# Side-chain recognition between a minibinder and a DUF1349 protein

The target is a bacterial DUF1349 domain-containing protein: MVMVNFTAGKWISEPKVSEVTSEFVSITTEPKTDFWQRSYYGFRNENAPALLIDSKDNFTFTAKVSFAYQQLFDQCGLIIYLDNENWFKASIEYENQSFSRLGSVVTNLGYSDWATTDIPLPKEIWYRLSRRGPDFLIESSFDGLVFNQMRIFHLHRLGETTIEMGKCNPPLPTQKVVSFGVYACSPSESSFTAKFTEMSLEPCKWLAH

The starting design is a helical minibinder of 72 residues: MSAEELERELFEAFREFLERHGLDVERLLAEFRELWRESGGKSIEALAEHIVETGSPNATVYFRFLDRFARR

Structure prediction before any mutation:
Amino acid sequence: MVMVNFTAGKWISEPKVSEVTSEFVSITTEPKTDFWQRSYYGFRNENAPALLIDSKDNFTFTAKVSFAYQQLFDQCGLIIYLDNENWFKASIEYENQSFSRLGSVVTNLGYSDWATTDIPLPKEIWYRLSRRGPDFLIESSFDGLVFNQMRIFHLHRLGETTIEMGKCNPPLPTQKVVSFGVYACSPSESSFTAKFTEMSLEPCKWLAH
Amino acid sequence: MSAEELERELFEAFREFLERHGLDVERLLAEFRELWRESGGKSIEALAEHIVETGSPNATVYFRFLDRFARR
């Protein structure tokens, strides 16, 4: 397991308050910030902070995030960013004092697919994000030990998946660069601090099935 | 549905949404009513276009609500 260091990372929408060390990333959100897919009426908002590292390799990125949400839509988690029409995010999104939504959004060519599951109100979660060429697996864990699949998805700008790519272990090499990392936002009138710890980057552990 | 019926349902739903989630009902509902009036007070499509043109800092909250309302 190789610790990943975000001090060399690059911001999208750098927040007023953050702390970045070799061991953790802390983001304090500002009100009215979002990474949001095109609404039913065509509206988009991409003014939320994200801290990104580039990679041309297959990988497995694991991180723990801790948070204390204050208001509707508060969220933090992992992100993959190619451009403003091609990206991915996974997070727990606050709904109310009874439950939150564990979910993810895949945006391909400006069109988004959102999947959620209602869960209680945890204050931390682990994510594990694996890349096999243009294909990805996102998993989550509430104890850092047992990970469950949330979604398998494709980012179309990275090219087509072939049968051979799907069968090979270890995954076939890739050369197309992606930006991946962490994000946090408060789409309503809110602010909270997200803290990302236990961040690791490893050779892809997602085996062919 | 008439524009008057739509307006009544829209604002009742938005008030309930704001209250249920502990958002600032007075301020947000007042802005939302003004945007509705400025857009002509007849359709959600016109309201949506007007919110975008205005550049309200609360636009994300309005559109997240409108998406939920459209699916009722």

The site on the target combines aromatic and charged surfaces. Tyr41 and Phe43 offer rings to pack against, as do Trp36 and Phe73, with Leu72 adding nonpolar surface. The charged groups include acidic Asp34, Glu93 and Glu95 and basic Lys32, Arg38, Lys89 and Arg101. The binder meets this site mainly through helix 4, with support from helices 1 and 3 and its loops.

All structures and binding effects described here are computed, not measured. Each mutant is made from, and compared with, the best design so far.

## 1. Mutant I44W, F63D

This mutant's affinity for the target is estimated to be lower than that of the starting design, which is retained. Originally, binder Ile44 in helix 3 rests on target Tyr41, while binder Phe63 in helix 4 lies against target Ser39, Tyr41 and Phe43. The mutant cannot be placed reliably on the target. A carboxylate among aromatic rings is plausibly costly, though the bulky tryptophan may also interfere.

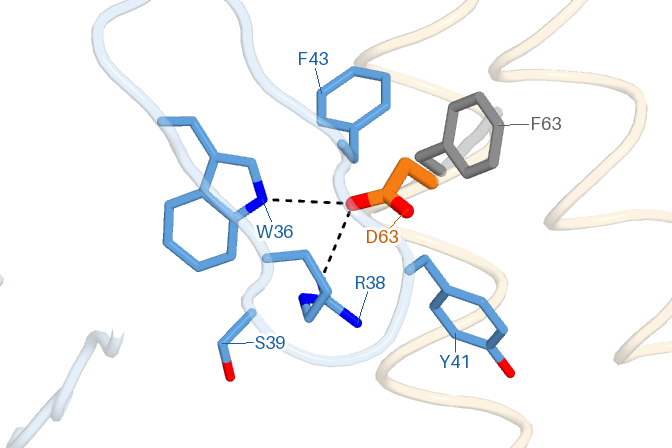
The F63D swap with target Ser39, Tyr41 and Phe43, showing the old side chain in gray, the new one in orange and target residues in blue. The close-ups each come from a single predicted structure, whose polar contacts are dashed; a bond that most other predictions lack is treated as absent in the text.

## 2. Mutant E49R, F63I

Assessed for binding to the target, this mutant is predicted to bind more strongly than the starting design, and both swaps are carried forward. Binder Ile63 keeps only target Phe43 from the phenylalanine's partners, and binder position 49 makes no lasting contact before or after. Elsewhere, binder Thr60 trades packing for a hydrogen bond with target Asp34, while binder Asn58 loses its bond to target Lys32. A ring at position 63 thus appears dispensable, although neither swap can be credited alone.

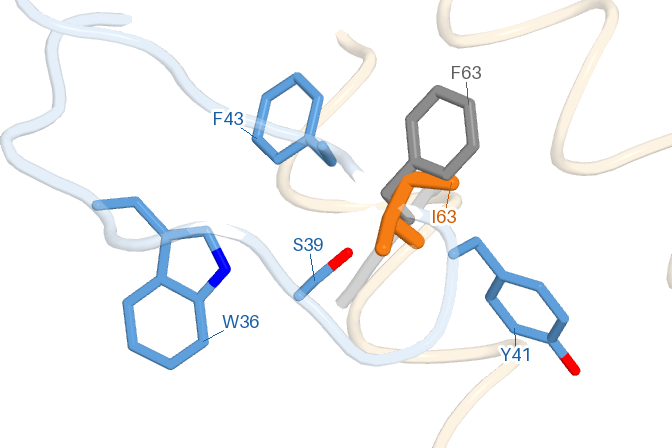
The F63I swap with target Trp36, Ser39, Tyr41 and Phe43.

## 3. Mutant F17M, V61I, D67E

Our model estimates that these swaps greatly diminish binding, so they are dropped. Binder Met17 and Ile61 keep their respective target partners, Leu72 and Ser188. Whereas binder Asp67 only grazes target Tyr40 and Tyr41, Glu67 packs against both and hydrogen-bonds to target Ser39 and the Tyr40 backbone. Binder Thr60 loses its bond to target Asp34, but other polar contacts form, so the contacts do not explain so large a decline.

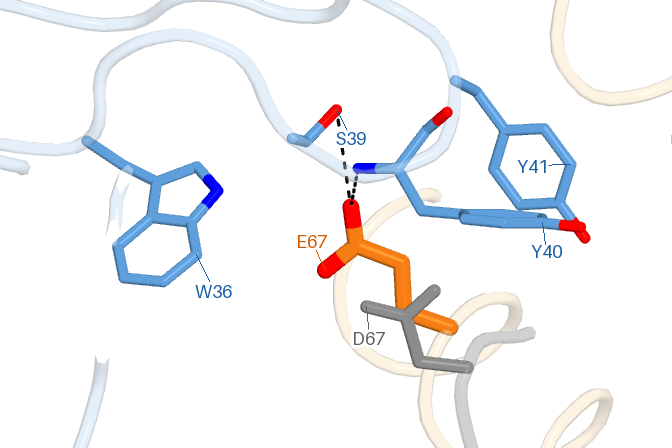
The D67E swap with target Ser39, Tyr40 and Tyr41.

## 4. Mutant E12A, N58D

Placing E12A and N58D in the binder is predicted to strengthen binding, and both are kept. Binder position 12 has no steady hold on the target in either form. In the loop before helix 4, binder Asn58 lies against target Lys32, and Asp58 preserves that packing while adding a salt bridge. Supplying a complementary charge with little change of shape is a likely benefit, though it is not separated from E12A. Binder Val52 also gains contact with target Tyr41.

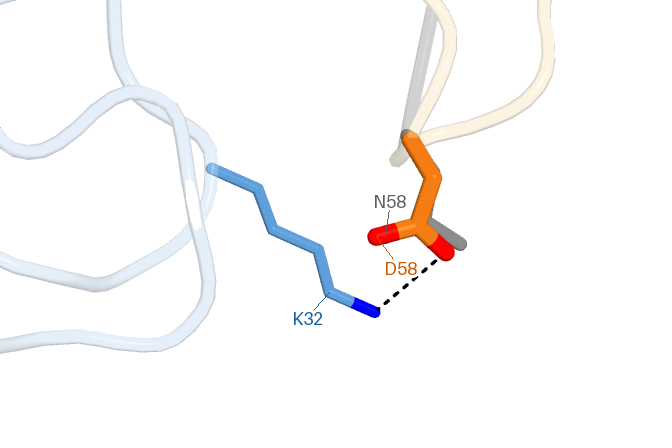
The N58D swap with target Lys32.

## 5. Mutant R20E, V52A, T60S

The affinity of this mutant is estimated to be higher than that of the best design so far, and all three swaps are adopted. Binder Ser60 retains the threonine's hydrogen bond to target Asp34 and adds one to target Asn45, while its packing shifts from target Pro187 to Asp34. Binder Ala52 keeps target Phe43 but releases Tyr41, which binder Arg49 now meets. Binder Glu20 brushes target Asn96, where arginine had no steady partner. The smaller serine may position its hydroxyl better, but its share of the gain is unknown.

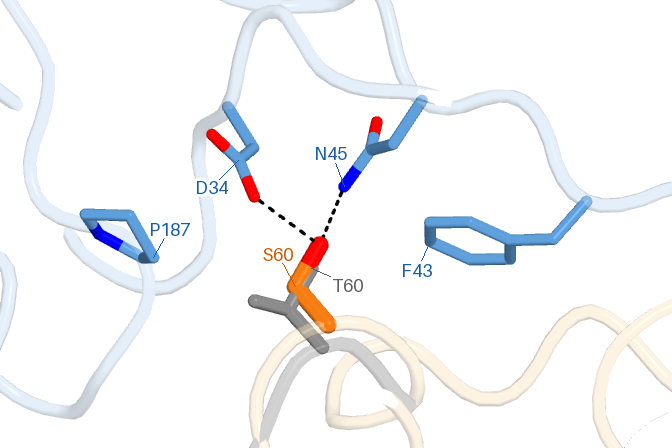
The T60S swap with target Asp34, Asn45 and Pro187.

## 6. Mutant L23T, R64H

This mutant is computed to bind far less strongly than the best design so far and is set aside. Binder Arg64 forms salt bridges with target Asp34 and Glu93 while lying against Trp36 and Phe73. Histidine, shorter and mostly neutral, keeps the aromatic contacts but neither bridge, a likely source of the loss. Binder Thr23 also only skims target Gln71, against which leucine packs.

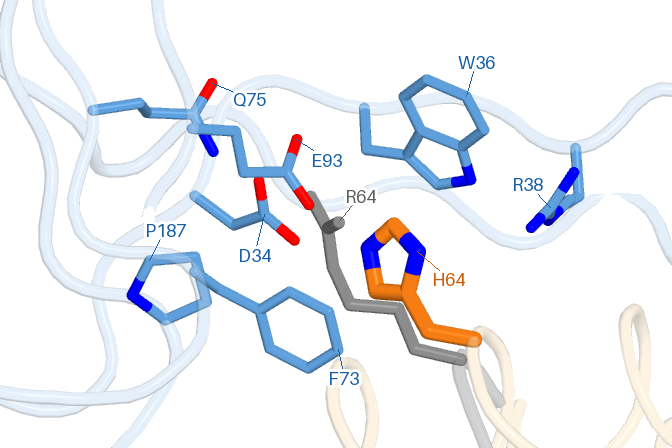
The R64H swap with target Asp34, Trp36, Phe73 and Glu93.

## 7. Mutant D58A, V61K

By our model's estimate, these swaps sharply reduce binding, and neither is kept. No dependable bound arrangement emerges, so any explanation rests on chemistry. Alanine cannot reproduce the salt bridge from binder Asp58 to target Lys32, and lysine puts a long, charged chain where the compact binder Val61 meets target Ser188.

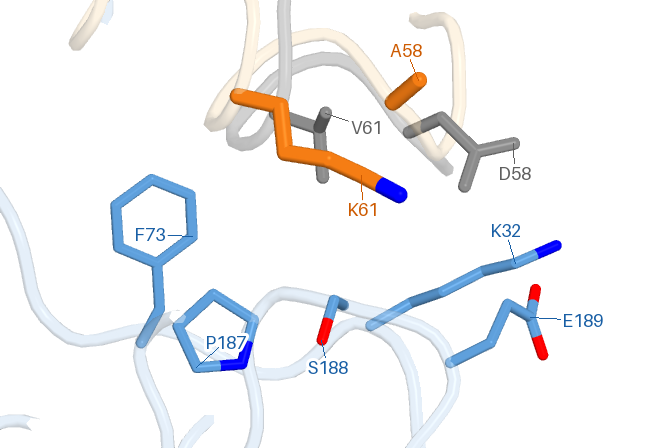
The V61K and D58A swaps with target Lys32, Pro187 and Ser188.

## 8. Mutant I63L, R64I

Two neighbouring swaps in binder helix 4, I63L and R64I, are predicted to weaken binding greatly and are discarded. In the best design so far, binder Ile63 touches target Trp36, Tyr41 and Phe43, whereas leucine reaches only Phe43. Binder Ile64 keeps target Phe73 but loses Trp36 and the bridges to Asp34 and Glu93. Nonpolar bulk seems a poor substitute for arginine, though altered branching at position 63 may contribute.

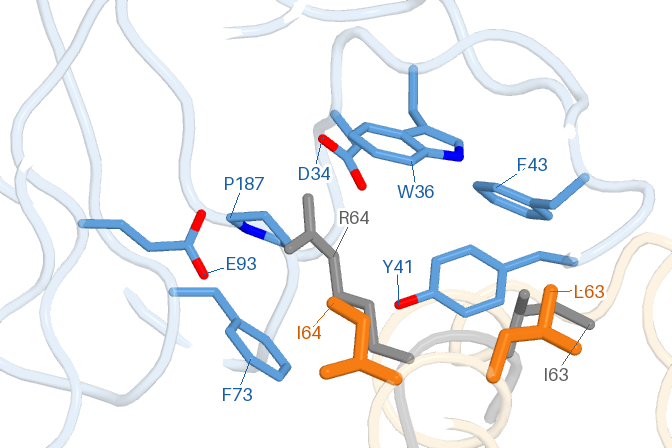
The R64I and I63L swaps with target Asp34, Trp36, Phe43, Phe73 and Glu93.

## 9. Mutant V61N, R68M

The estimated affinity of this mutant is far below that of the best design so far, which stands. Where valine simply rests on target Ser188, binder Asn61 hydrogen-bonds to it and to the target's Pro187 backbone, and touches Phe73. Binder Met68, however, loses the arginine's salt bridge to target Glu95 and finds no replacement. The new hydrogen bonds may not repay the lost charge pair and the cost of stripping water from an amide.

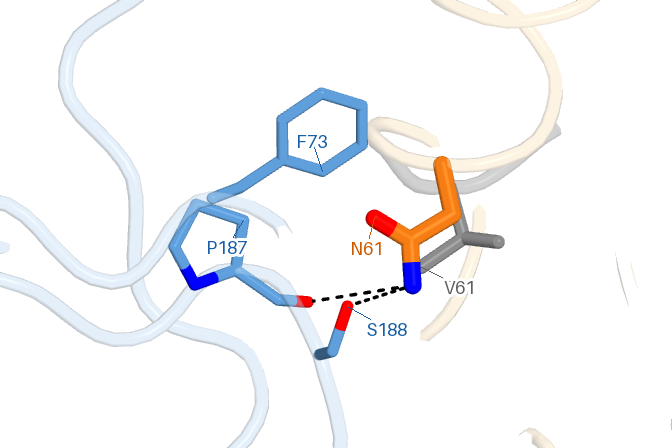
The V61N swap with target Phe73, Pro187 and Ser188.

## 10. Mutant H21F, R64H

When its binding is modelled, this mutant holds the target much less strongly than the best design so far, and it is not retained. Binder Phe21 keeps the packing against target Leu72 and Glu95 and adds Asn96, but lacks the histidine's hydrogen bond to the Glu95 backbone. Binder His64 hydrogen-bonds to target Asp34, yet gives up the salt bridges and target Trp36. A second large decline with R64H points toward the arginine, without isolating it.

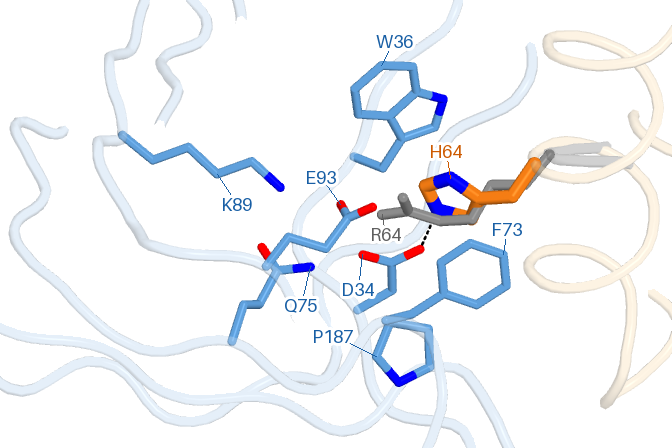
The R64H swap with target Asp34, Trp36, Phe73, Lys89 and Glu93.

## 11. Mutant A52V, D58N, D67E

Our model estimates that these swaps diminish binding, and they are left behind. Binder Val52 still contacts target Phe43, and binder Glu67 preserves the salt bridge that Asp67 now makes with target Arg38. Returning binder position 58 to asparagine removes the bridge to target Lys32, consistent with a benefit from aspartate. Binder Arg49 and Ile63 also withdraw from target Tyr41, and Ile63 from Trp36, which may add to the cost.

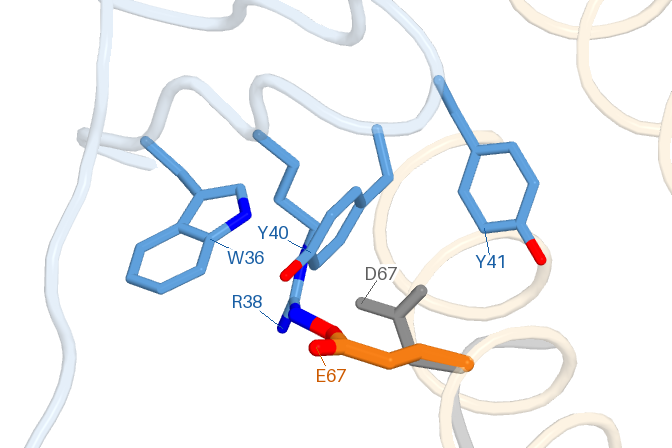
The D67E swap with target Arg38, Tyr40 and Tyr41.

## 12. Mutant D58G, R68K

Introducing D58G and R68K into the binder is expected to weaken binding severely, so both are rejected. The modelled complex is too uncertain for contacts to be read. Glycine removes the partner of target Lys32 and may loosen the binder loop. Lysine keeps the positive charge but may not match the reach of arginine toward target Glu95.

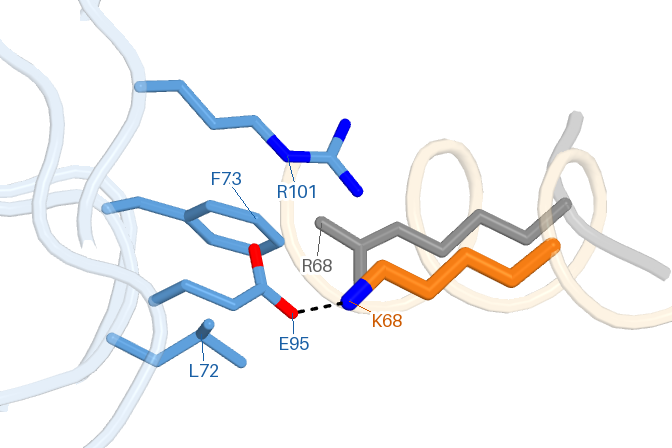
The R68K swap with target Glu95 and Arg101.

## 13. Mutant F17Y, D58E

This mutant's affinity is estimated to be much lower than that of the best design so far, which stays unchanged. Binder Tyr17 still lies against target Leu72, and binder Glu58 still pairs with target Lys32, so the direct contacts do not account for the result. Elsewhere, binder Arg49 loses target Tyr41 and binder Ile63 loses target Trp36. The longer acid or the added hydroxyl may shift the fit.

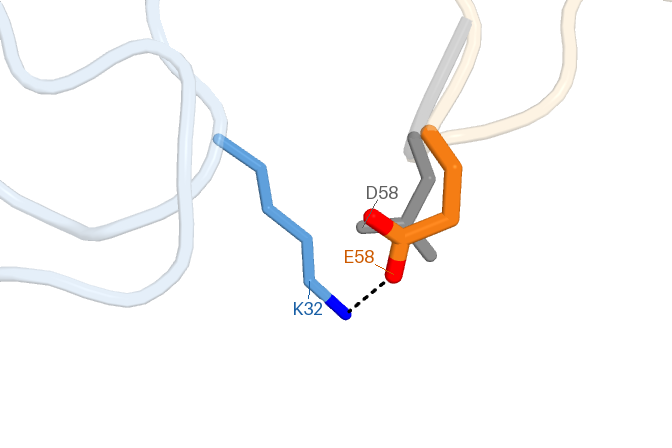
The D58E swap with target Lys32.

## 14. Mutant L23K, A59S

This mutant is predicted to bind far more weakly than the best design so far and is dropped. Binder Lys23 abandons the leucine's contact with target Gln71, and the backbone hydrogen bond between binder His21 and that glutamine disappears. Binder Ser59 meets target Phe43 as alanine does, but brings a hydroxyl to a nonpolar ring. Either increase in polarity could be responsible.

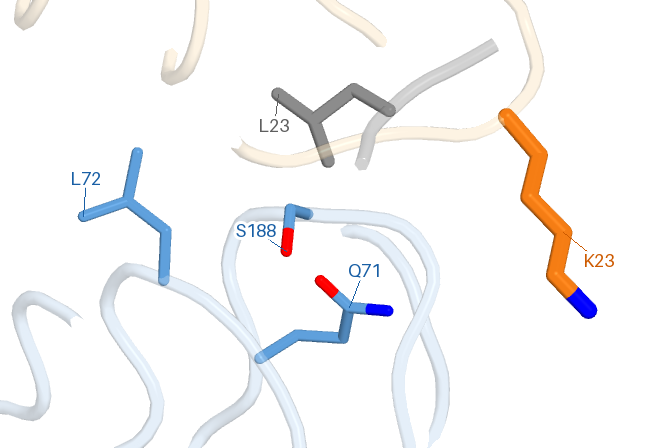
The L23K swap with target Gln71, Leu72 and Ser188.

## 15. Mutant L23Y, R68Q

In our model's estimate, these swaps cut binding steeply, and neither is carried forward. Binder Tyr23 contacts target Leu72 and Ser188 instead of Gln71, and binder His21 again loses its bond to that glutamine. Binder Gln68 forfeits the salt bridge to target Glu95 and only grazes Arg101. Both the rearranged loop contacts and the missing charge are plausible causes.

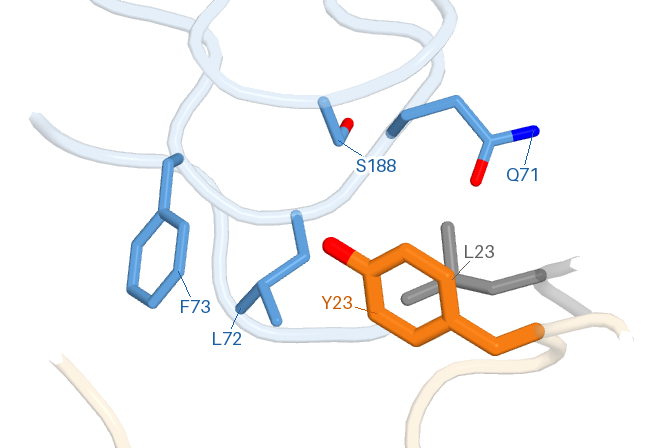
The L23Y swap with target Gln71, Leu72 and Ser188.

## 16. Mutant P57W, I63V

Pairing a loop swap, P57W, with I63V in the binder greatly weakens predicted binding, and the pair is discarded. No trustworthy placement on the target is found. Binder Pro57 scarcely meets target Lys32, but its rigidity may help orient binder Asp58. Valine, a carbon smaller than isoleucine, may also fail to span target Trp36, Tyr41 and Phe43.

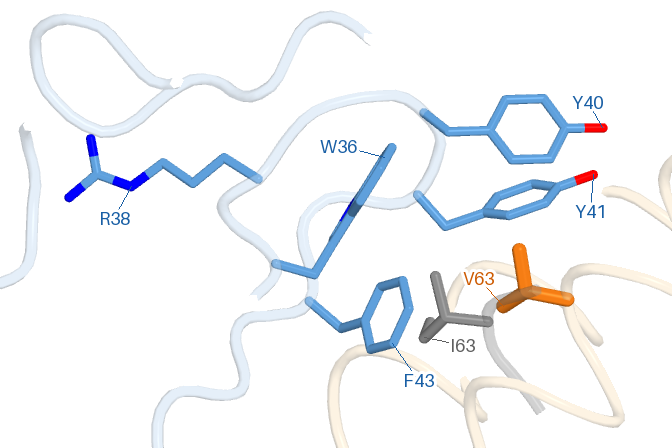
The I63V swap with target Trp36, Tyr41 and Phe43.

## 17. Mutant L23P, R64F

The affinity estimated for this mutant is far lower than that of the best design so far, which is retained. Its bound geometry is uncertain. Phenylalanine at binder position 64 cannot form salt bridges with target Asp34 and Glu93, and proline may distort the binder loop facing target Gln71.

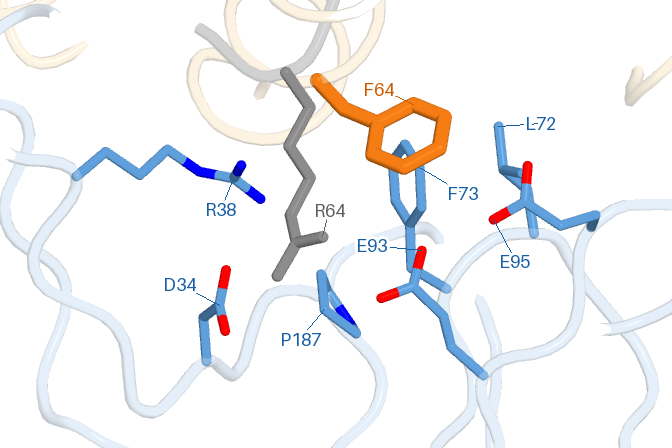
The R64F swap with target Asp34, Phe73 and Glu93.

## What this target wants from a binder

The best design overall is mutant 5, which carries E12A, R20E, E49R, V52A, N58D, T60S and F63I. It is predicted to bind far better than the starting design, with a confidently modelled interface.

Its sequence is: MSAEELERELFAAFREFLEEHGLDVERLLAEFRELWRESGGKSIEALARHIAETGSPDASVYIRFLDRFARR

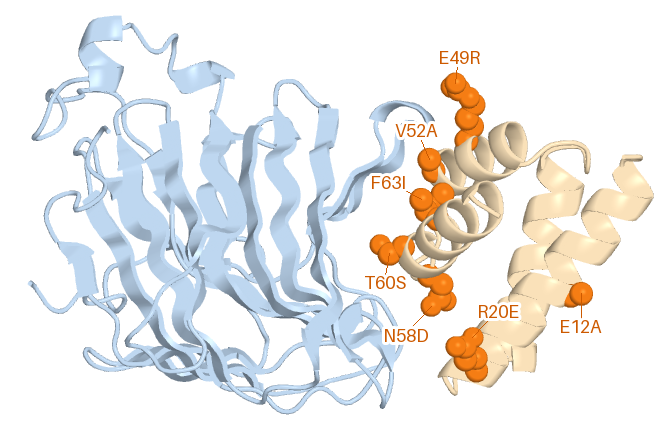
The whole final complex, with the target in pale blue, the binder in pale orange and side chains that differ from the start as orange spheres.

The predictions favor matched charges along binder helix 4 and the loop before it. Binder Arg64 pairs with target Asp34 and Glu93, binder Arg68 with target Glu95, binder Asp58 with target Lys32, and binder Asp67 with target Arg38. A small hydroxyl side chain at binder position 60 suits target Asp34 and Asn45.

They also favor modest nonpolar side chains: isoleucine at binder position 63 against the target's rings, alanines at 48, 52 and 59 beside target Tyr41 or Phe43, and valine at 61 against target Ser188. Binder Phe17, His21 and Leu23 complete the interface around target Gln71 and Leu72.

The predictions disfavor mutants that replace binder Arg64, Arg68 or Leu23, lengthen the aspartate at 58 or 67, neutralize Asp58, or put a charge at 61 or 63. Because every mutant combines swaps, each preference remains an inference, but together they suggest that length and shape matter here alongside charge.